A nanobody against Toxoplasma gondii replication factor C subunit 4

Where a helix ends, backbone groups are left without their usual hydrogen-bond partners. At this site they lie among leucine, valine and proline side chains, with charged residues close by, so a binder has to cover greasy surface and accommodate polar groups within the same small area. The target is the putative replication factor C subunit 4 of Toxoplasma gondii, and the binder is a nanobody (VHH).

Target sequence: MRIWISLSLQVCDNPPPEAVRSMLMECLAGKWREAHDIAAELLRRGYTPMDVVLTTRSVLSRFENECKEHILLEYLKYVGLAHMTMSAGLSTPLQLDKMLANLCRVSLVLPA

Starting nanobody: EVQLVESGGGLVQAGGSLRLSCVASGITVEISAIAWYRQPPGNERDWVATIYRDEIEYADSVKGRFTVSRDNAKNTLYLQMNSLEPEDTATYYCWDKQNKIWGQGTLVTVSS

Predicted starting complex, target first:
Amino acid sequence: MRIWISLSLQVCDNPPPEAVRSMLMECLAGKWREAHDIAAELLRRGYTPMDVVLTTRSVLSRFENECKEHILLEYLKYVGLAHMTMSAGLSTPLQLDKMLANLCRVSLVLPA
Amino acid sequence: EVQLVESGGGLVQAGGSLRLSCVASGITVEISAIAWYRQPPGNERDWVATIYRDEIEYADSVKGRFTVSRDNAKNTLYLQMNSLEPEDTATYYCWDKQNKIWGQGTLVTVSS
């Protein structure tokens, strides 16, 4: 029974790190729609926006080979802001969309 | 097909000003991430500035002297260069970051 297992596992479960990694690679490429589609699929599968943010932070801790330090620091900043906003209020898909838009913007504006 | 055409380069005395234009086709500059780069004689291309929607970032070497602006009706970007120095001598290029298309460049020579 998926609902029963999902409720029990969602207390302990994180989104698949590979899916979150793919989402971040799309952000690095400036491809907001593609990143959004991955995030939307994770939410549709029952993960919360906070689950996605926490896993994003974990995946970023191993991201030094994927982008320059100045981009990684900006990513960590916006992921931290999303975490704080969600912790202070309701964890909403809009806050996740805002985070993804900021990550894509960073990658489009700053030099690689 | 995306195309970027730079113009406005020329010879100017140190301390002078020039305005460069970058006319785009195949994209909408209002929503595009477009950068100015420059290539000094015998050197690699250096990032100058990026504009994406309402955000503009500048390289430290040009902050306060160069200003990027946009005319959406003409689908054109501008680079206003003030207080020019001989070190600003370079071929200036537009770069469409999302489609990875360079313009042909316009030469700026700053004499002392």
């Amino acid at each position: 029974m998926r609902i029963w297992i999902s409720l029990s596992l969602q207390v302990c479960d994180n989104p698949p790190p590979e899916a979150v990694r793919s989402m971040l690679m799309e952000c690095l490429a400036g491809k907001w729609r593609e990143a959004h589609d991955i995030a939307a699929e994770l939410l549709r599968r029952g993960y919360t926006p906070m689950d996605v943010v926490l896993t994003t932070r974990s995946v970023l801790s191993r991201f030094e080979n994927e982008c320059k330090e100045h981009i990684l620091l900006e990513y960590l900043k916006y992921v931290g802001l999303a975490h704080m906003t969600m912790s202070a209020g309701l964890s909403t898909p809009l806050q996740l969309d805002k985070m993804l838009a900021n990550l894509c913007r960073v990658s489009l504006v700053l030099p690689a | 097909e995306v195309q970027l055409v730079e113009s406005g380069g020329g010879l100017v005395q140190a301390g002078g000003s020039l305005r460069l234009s970058c006319v785009a086709s195949g994209i909408t500059v209002e929503i595009s991430a477009i950068a100015w780069y420059r290539q000094p004689p015998g050197n690699e291309r250096d990032w100058v500035a990026t504009i994406y929607r309402d955000e503009i970032e500048y390289a430290d070497s040009v902050k306060g002297r160069f200003t990027v602006s946009r005319d959406n009706a003409k689908n054109t970007l501008y680079l206003q260069m003030n207080s020019l120095e001989p070190e600003d001598t370079a071929t200036y290029y537009c770069w469409d970051k999302q489609n990875k298309i360079w313009g042909q460049g316009t030469l700026v020579t700053v004499s002392s």

Residues are numbered sequentially along each chain, with no antibody numbering scheme. The site runs from helical Arg105 through Val109 of the target into a tail of Leu110, Pro111 and Ala112, and also includes Leu28 and Glu74. The nanobody meets it with its three binding loops, CDR1 to CDR3, and with framework Trp47. All structures here are computed, and every binding verdict derives from their modelled interfaces, with nothing measured. Each design is built on and compared with the best so far, called the working design.

1. Q: How does Y52W, in the nanobody's CDR2, compare with the starting design? A: It ranks worse. Tyr52 lies against target Arg105, Leu108 and Val109, where its flat ring can cover both aliphatic side chains and the arginine's long stem. With Trp52 the nanobody has no reliably predicted placement. The larger indole may fit this spot poorly, and the starting design is kept.

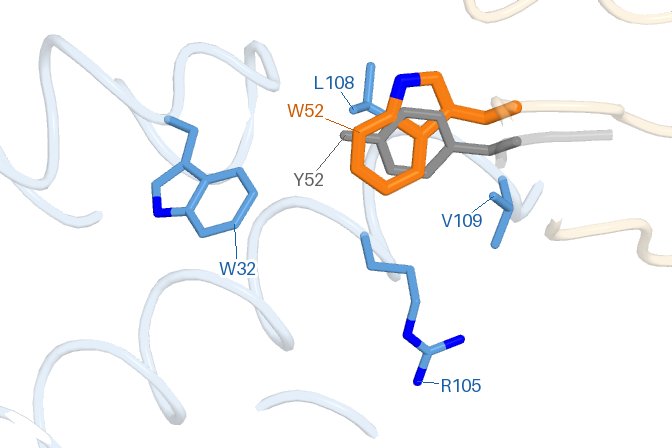
Y52W beside target Trp32, Arg105, Leu108 and Val109, with the old side chain in gray, the new one in orange and target residues in blue. In every panel, a dashed line is a polar contact in that particular model; the text counts only contacts that most of the models share.

2. Q: What happens with Y52T, which puts a small, branched side chain at the same position? A: The design is predicted to bind worse. No dependable binding arrangement emerges, so new contacts cannot be assigned. Threonine retains a hydroxyl but is probably too short to span target Arg105, Leu108 and Val109 as the ring does. Tyr52 stays.

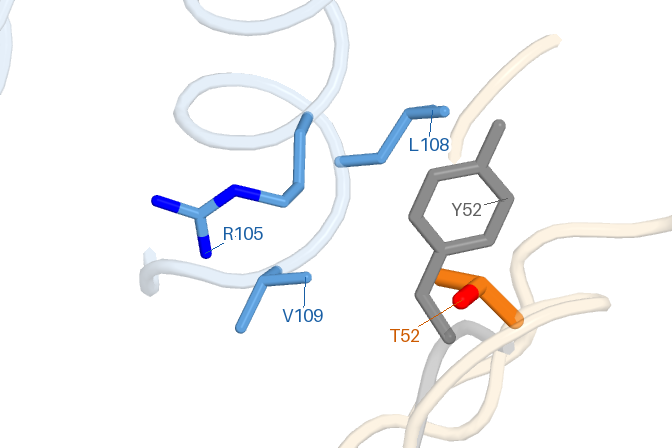
Y52T with target Arg105, Leu108 and Val109.

3. Q: A33E/E55M/K97D alters CDR1, CDR2 and CDR3, respectively. How does it fare? A: It ranks worse and is set aside. In the working design, Ala33 touches target Leu108, Glu55 forms a salt bridge with target Arg105, and Lys97 donates hydrogen bonds to the target backbone at Ser107, Leu108 and Leu110. The variant's position on the target is uncertain. Methionine cannot form the salt bridge and aspartate cannot replace lysine as a donor, but the blame cannot be assigned to any single swap.

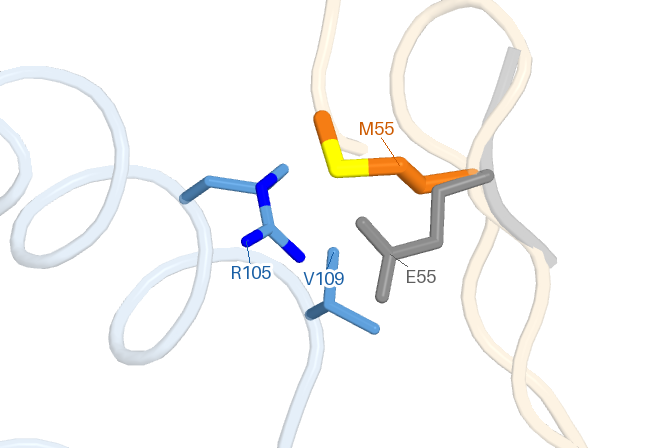
E55M near target Arg105 and Val109, with the variant laid onto the earlier design's pose.

4. Q: Where does Y52D, an acidic swap in CDR2, rank? A: Worse than the working design. Aspartate could in principle pair with target Arg105, but it gives up the ring that also covers Leu108 and Val109, and the complex is not modelled with confidence. Tryptophan, threonine and aspartate all fall short here, suggesting that tyrosine's size and shape suit the patch.

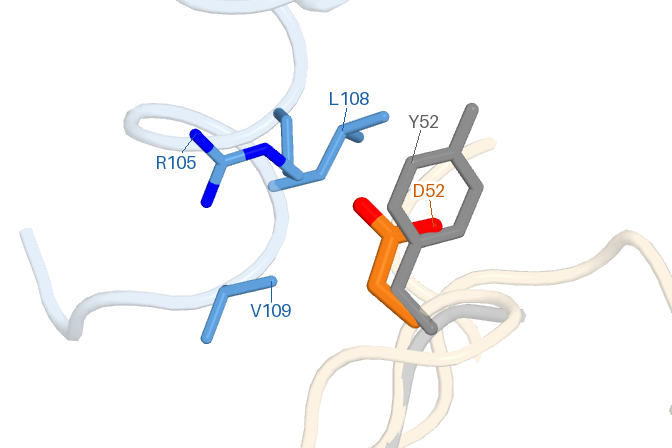
Y52D overlaid on the earlier design's pose, beside target Arg105, Leu108 and Val109.

5. Q: E57R reverses a charge in CDR2. What is the result? A: This design is predicted to bind better and becomes the working design. Like Glu57, Arg57 rests against target Val109 and Leu110, and its longer side chain may cover them more fully. It also brings a positive charge close to target Arg105, which would ordinarily be unfavorable, so the contacts do not clearly explain the gain.

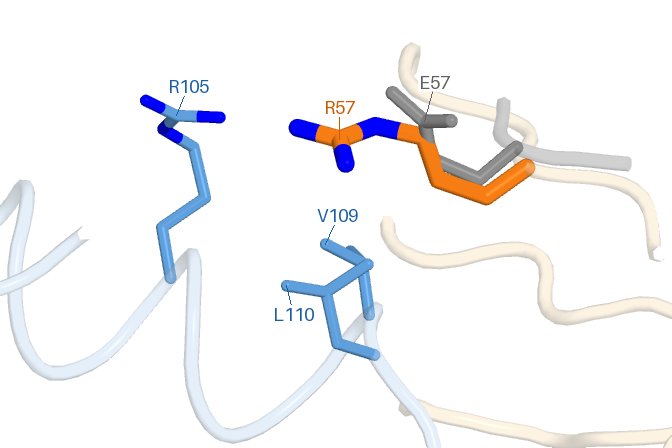
E57R with target Arg105, Val109 and Leu110.

6. Q: With Arg57 in place, what does K97I in CDR3 do? A: The design ranks far worse, so Lys97 stays. Lysine lays its hydrocarbon stem against target Leu108 while its amino group bonds to the backbone of Ser107, Leu108 and Leu110. Isoleucine offers only hydrocarbon, and the variant finds no convincing pose. Losing a donor for the carbonyls at the helix end is a likely cause.

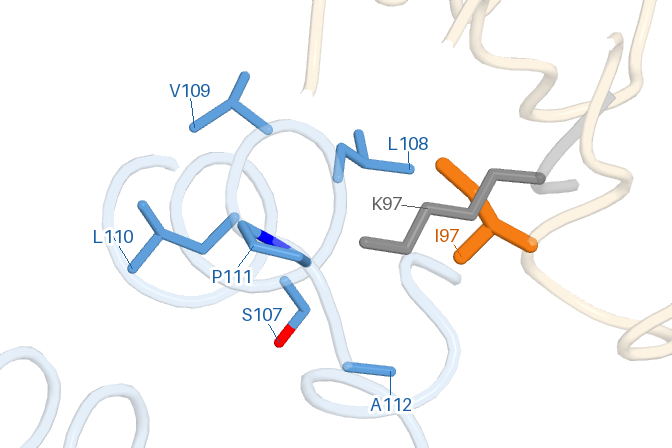
K97I beside the target stretch from Ser107 to Ala112.

7. Q: E55D shortens an acidic CDR2 side chain by one carbon. How does the design compare? A: It ranks better, and Asp55 joins Arg57 in the working design. Aspartate keeps the contact with target Arg105 and Val109, although the salt bridge that glutamate makes to Arg105 is absent from this model. The shorter side chain may sit more comfortably against the helix, but the contacts alone do not account for the improvement.

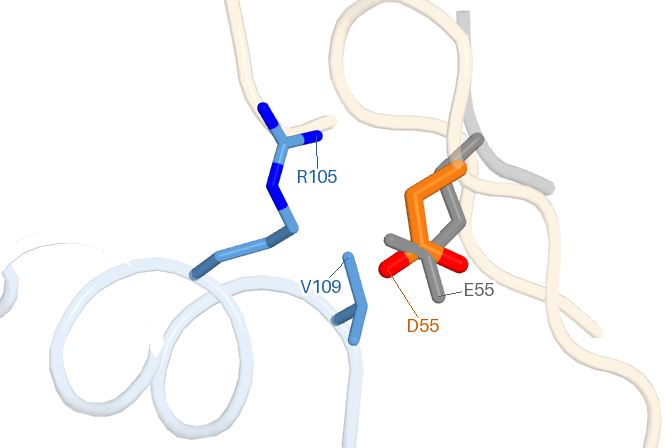
E55D with target Arg105 and Val109.

8. Q: How does K97I fare now that the nanobody also carries Asp55? A: Predicted binding is again far worse. Lys97 in this working design bonds to the backbone of target Ser107 and Leu110 and leans on Leu108, whereas the isoleucine variant cannot be placed reliably. The same result in both backgrounds supports the inference that hydrophobic contact is not enough at position 97.

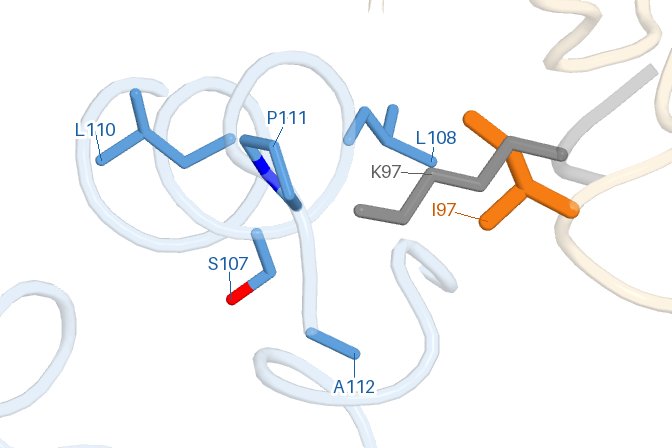
K97I with target Ser107, Leu108 and the tail from Leu110 to Ala112.

9. Q: What comes of A33T/D55W/K97R, with a swap in each binding loop? A: It ranks far worse and is dropped. The swaps affect Ala33 against target Leu108, Asp55 against Arg105 and Val109, and Lys97 at the helix end, and no trustworthy structure shows what replaces those contacts. All three side chains grow, so crowding is plausible. Arginine can still donate hydrogen bonds, and this combination does not reveal its individual effect.

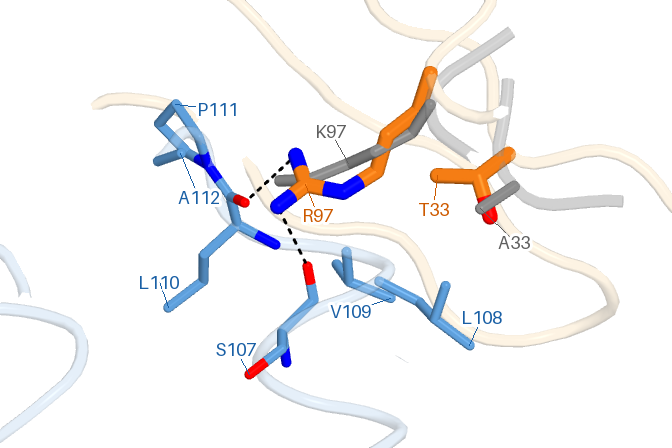
K97R and A33T beside target residues Ser107 to Ala112.

10. Q: What is the effect of A33R alone, in CDR1? A: The nanobody is predicted to bind far worse. Ala33 meets target Leu108 with just a methyl group, and substituting a long, charged side chain leaves the binding mode unresolved. There is probably little room for arginine beside this leucine. Ala33 is retained.

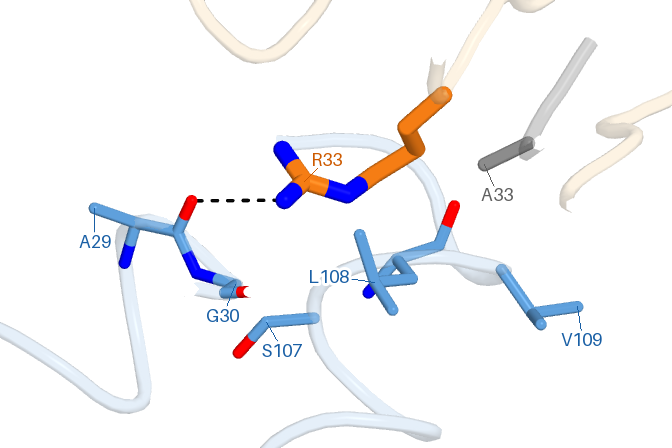
A33R with target Ala29, Gly30, Ser107, Leu108 and Val109.

11. Q: T50M/R57F/K97W makes CDR2 and CDR3 more hydrophobic. How does it rank? A: Far worse, leaving the working design unchanged. Before the swaps, Thr50 touches target Val109 and bonds to its backbone, Arg57 covers Val109 and Leu110, and Lys97 bonds to the backbone of Ser107 and Leu110. The variant yields no credible complex. Bulky, greasy groups may serve those backbone atoms poorly, though the effects of the swaps cannot be separated.

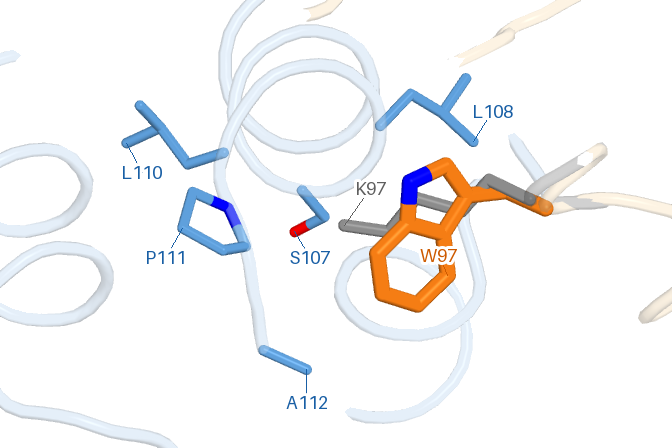
K97W placed on the earlier design's pose, with target Ser107, Leu108, Leu110, Pro111 and Ala112.

12. Q: How does I31Y/R53L/D55E, spanning CDR1 and CDR2, turn out? A: It ranks worse and is not kept. Nanobody positions 31 and 53 have no persistent contact with the target before or after. Glu55 still lies against target Arg105 and Val109 and restores the salt bridge to Arg105. The outcome agrees with the earlier preference for aspartate, although the other swaps may contribute indirectly. An added salt bridge does not guarantee a better rank.

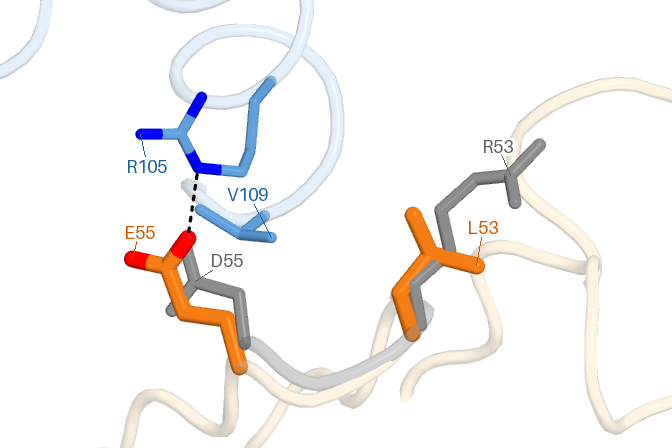
D55E and R53L with target Arg105 and Val109.

13. Q: What does D55E/R57S/K97M, in CDR2 and CDR3, do to predicted binding? A: It makes it far worse, and the swaps are discarded. With no secure placement for the variant, any explanation rests on the old contacts. Methionine resembles lysine in shape but cannot donate to the backbone of target Ser107 and Leu110, serine has little of arginine's reach over Val109 and Leu110, and Glu55 undoes an earlier gain. Any of these could contribute.

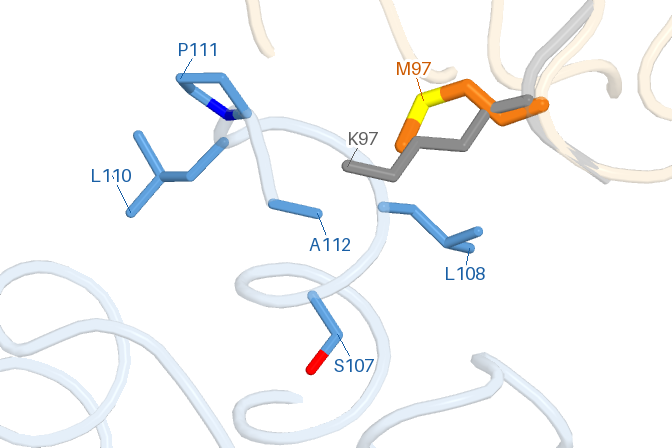
K97M superimposed on the earlier design's pose, near target Ser107, Leu108, Leu110, Pro111 and Ala112.

14. Q: D54S removes a negative charge from CDR2. What follows? A: The design ranks about the same. Neither Asp54 nor Ser54 keeps steady contact with the target, which probably explains why the swap matters so little even next door to Asp55. The working design keeps Asp54.

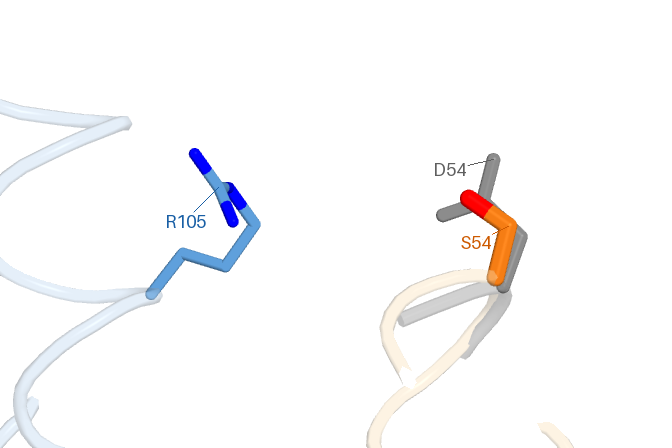
D54S with target Arg105.

15. Q: How does T50G/R53L/K97R, with two swaps in CDR2 and one in CDR3, compare? A: It is predicted to bind better, and all three swaps enter the working design. Gly50 loses threonine's hydrogen bond and only grazes target Val109, while position 53 still makes no lasting contact. Arg97 keeps the contact with target Leu108 and the backbone bond to Ser107, and bonds to the backbone of Leu28 in place of Leu110. Elsewhere, nanobody Arg57 gains a salt bridge with target Glu74. Arginine's reach and the room left by glycine may let the nanobody settle differently, but no swap earns the credit alone. K97R and R53L each appear in earlier designs that rank worse, so the accompanying swaps matter.

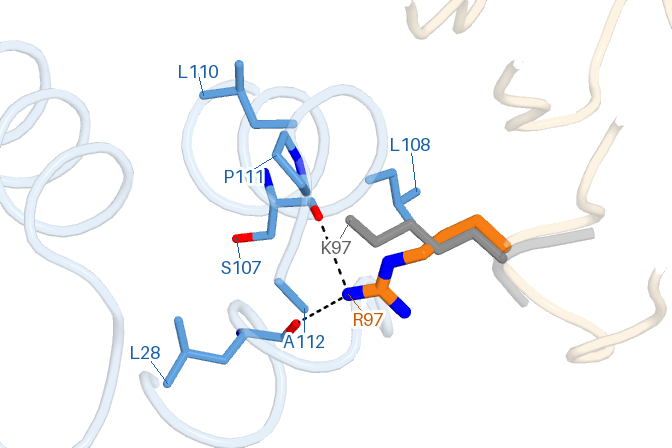
K97R with target Leu28, Ser107, Leu108 and the tail from Leu110 to Ala112.

16. Q: A33S/D55E/Q98F changes a residue in each binding loop. Where does it rank? A: It ranks worse, and the working design stands. Ser33 trades alanine's packing against target Leu108 for a bond to its backbone, and Phe98 touches Leu108 as Gln98 does. Glu55 keeps target Val109 but loses Arg105, with which Asp55 now forms a salt bridge in the working design. Nanobody Arg97 gains backbone bonds to Leu108 and Leu110 and loses the one to Ser107, while Arg57 exchanges its closeness to target Arg105 for closeness to the similarly positive Lys77. The lost pairing with Arg105 may outweigh the new hydrogen bonds, but so many shifts leave the cause open.

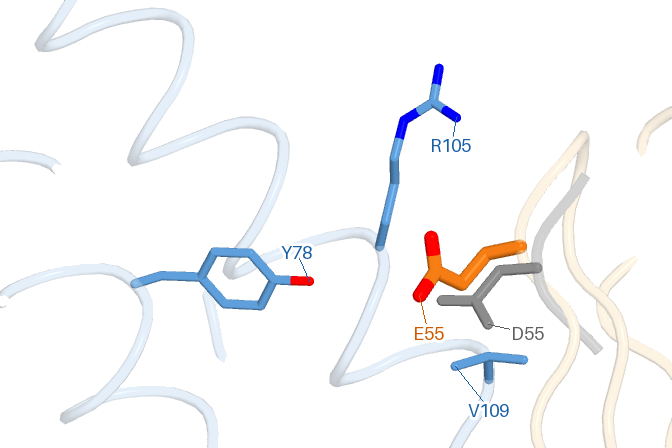
D55E with target Tyr78, Arg105 and Val109.

The best design overall is design 15, which carries T50G/R53L/E55D/E57R/K97R relative to the start. It ranks far better than the starting nanobody, and its interface is predicted with confidence.

Final nanobody: EVQLVESGGGLVQAGGSLRLSCVASGITVEISAIAWYRQPPGNERDWVAGIYLDDIRYADSVKGRFTVSRDNAKNTLYLQMNSLEPEDTATYYCWDRQNKIWGQGTLVTVSS

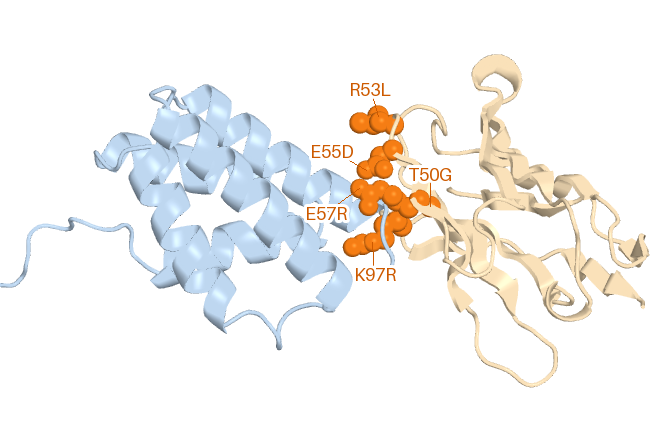
The whole final complex, with the target in pale blue, the nanobody in pale orange and the side chains that differ from the start as orange spheres.

For this target, the predictions favor a binder that covers the hydrophobic end of the helix while donating hydrogen bonds to its backbone. The cover comes from nanobody Tyr52 across target Arg105, Leu108 and Val109, from a small Ala33 and from Gln98 against Leu108, and from Trp47, which is never varied, against Pro111. Position 97 appears to need a long, positively charged donor, either lysine or, in the company of Gly50 and Leu53, arginine. Single swaps support aspartate over glutamate at 55, beside target Arg105, and arginine over glutamate at 57, where it lies along Val109 and Leu110 and in the final model pairs with Glu74.

The predictions disfavor replacing Tyr52 with tryptophan, threonine or aspartate, and placing arginine at 33. Every design with a hydrophobic or acidic residue at 97 also ranks worse, although only isoleucine is tested alone. A salt bridge or hydrogen bond is best judged along with the fit of the whole interface, since designs can gain either and still be predicted to bind worse.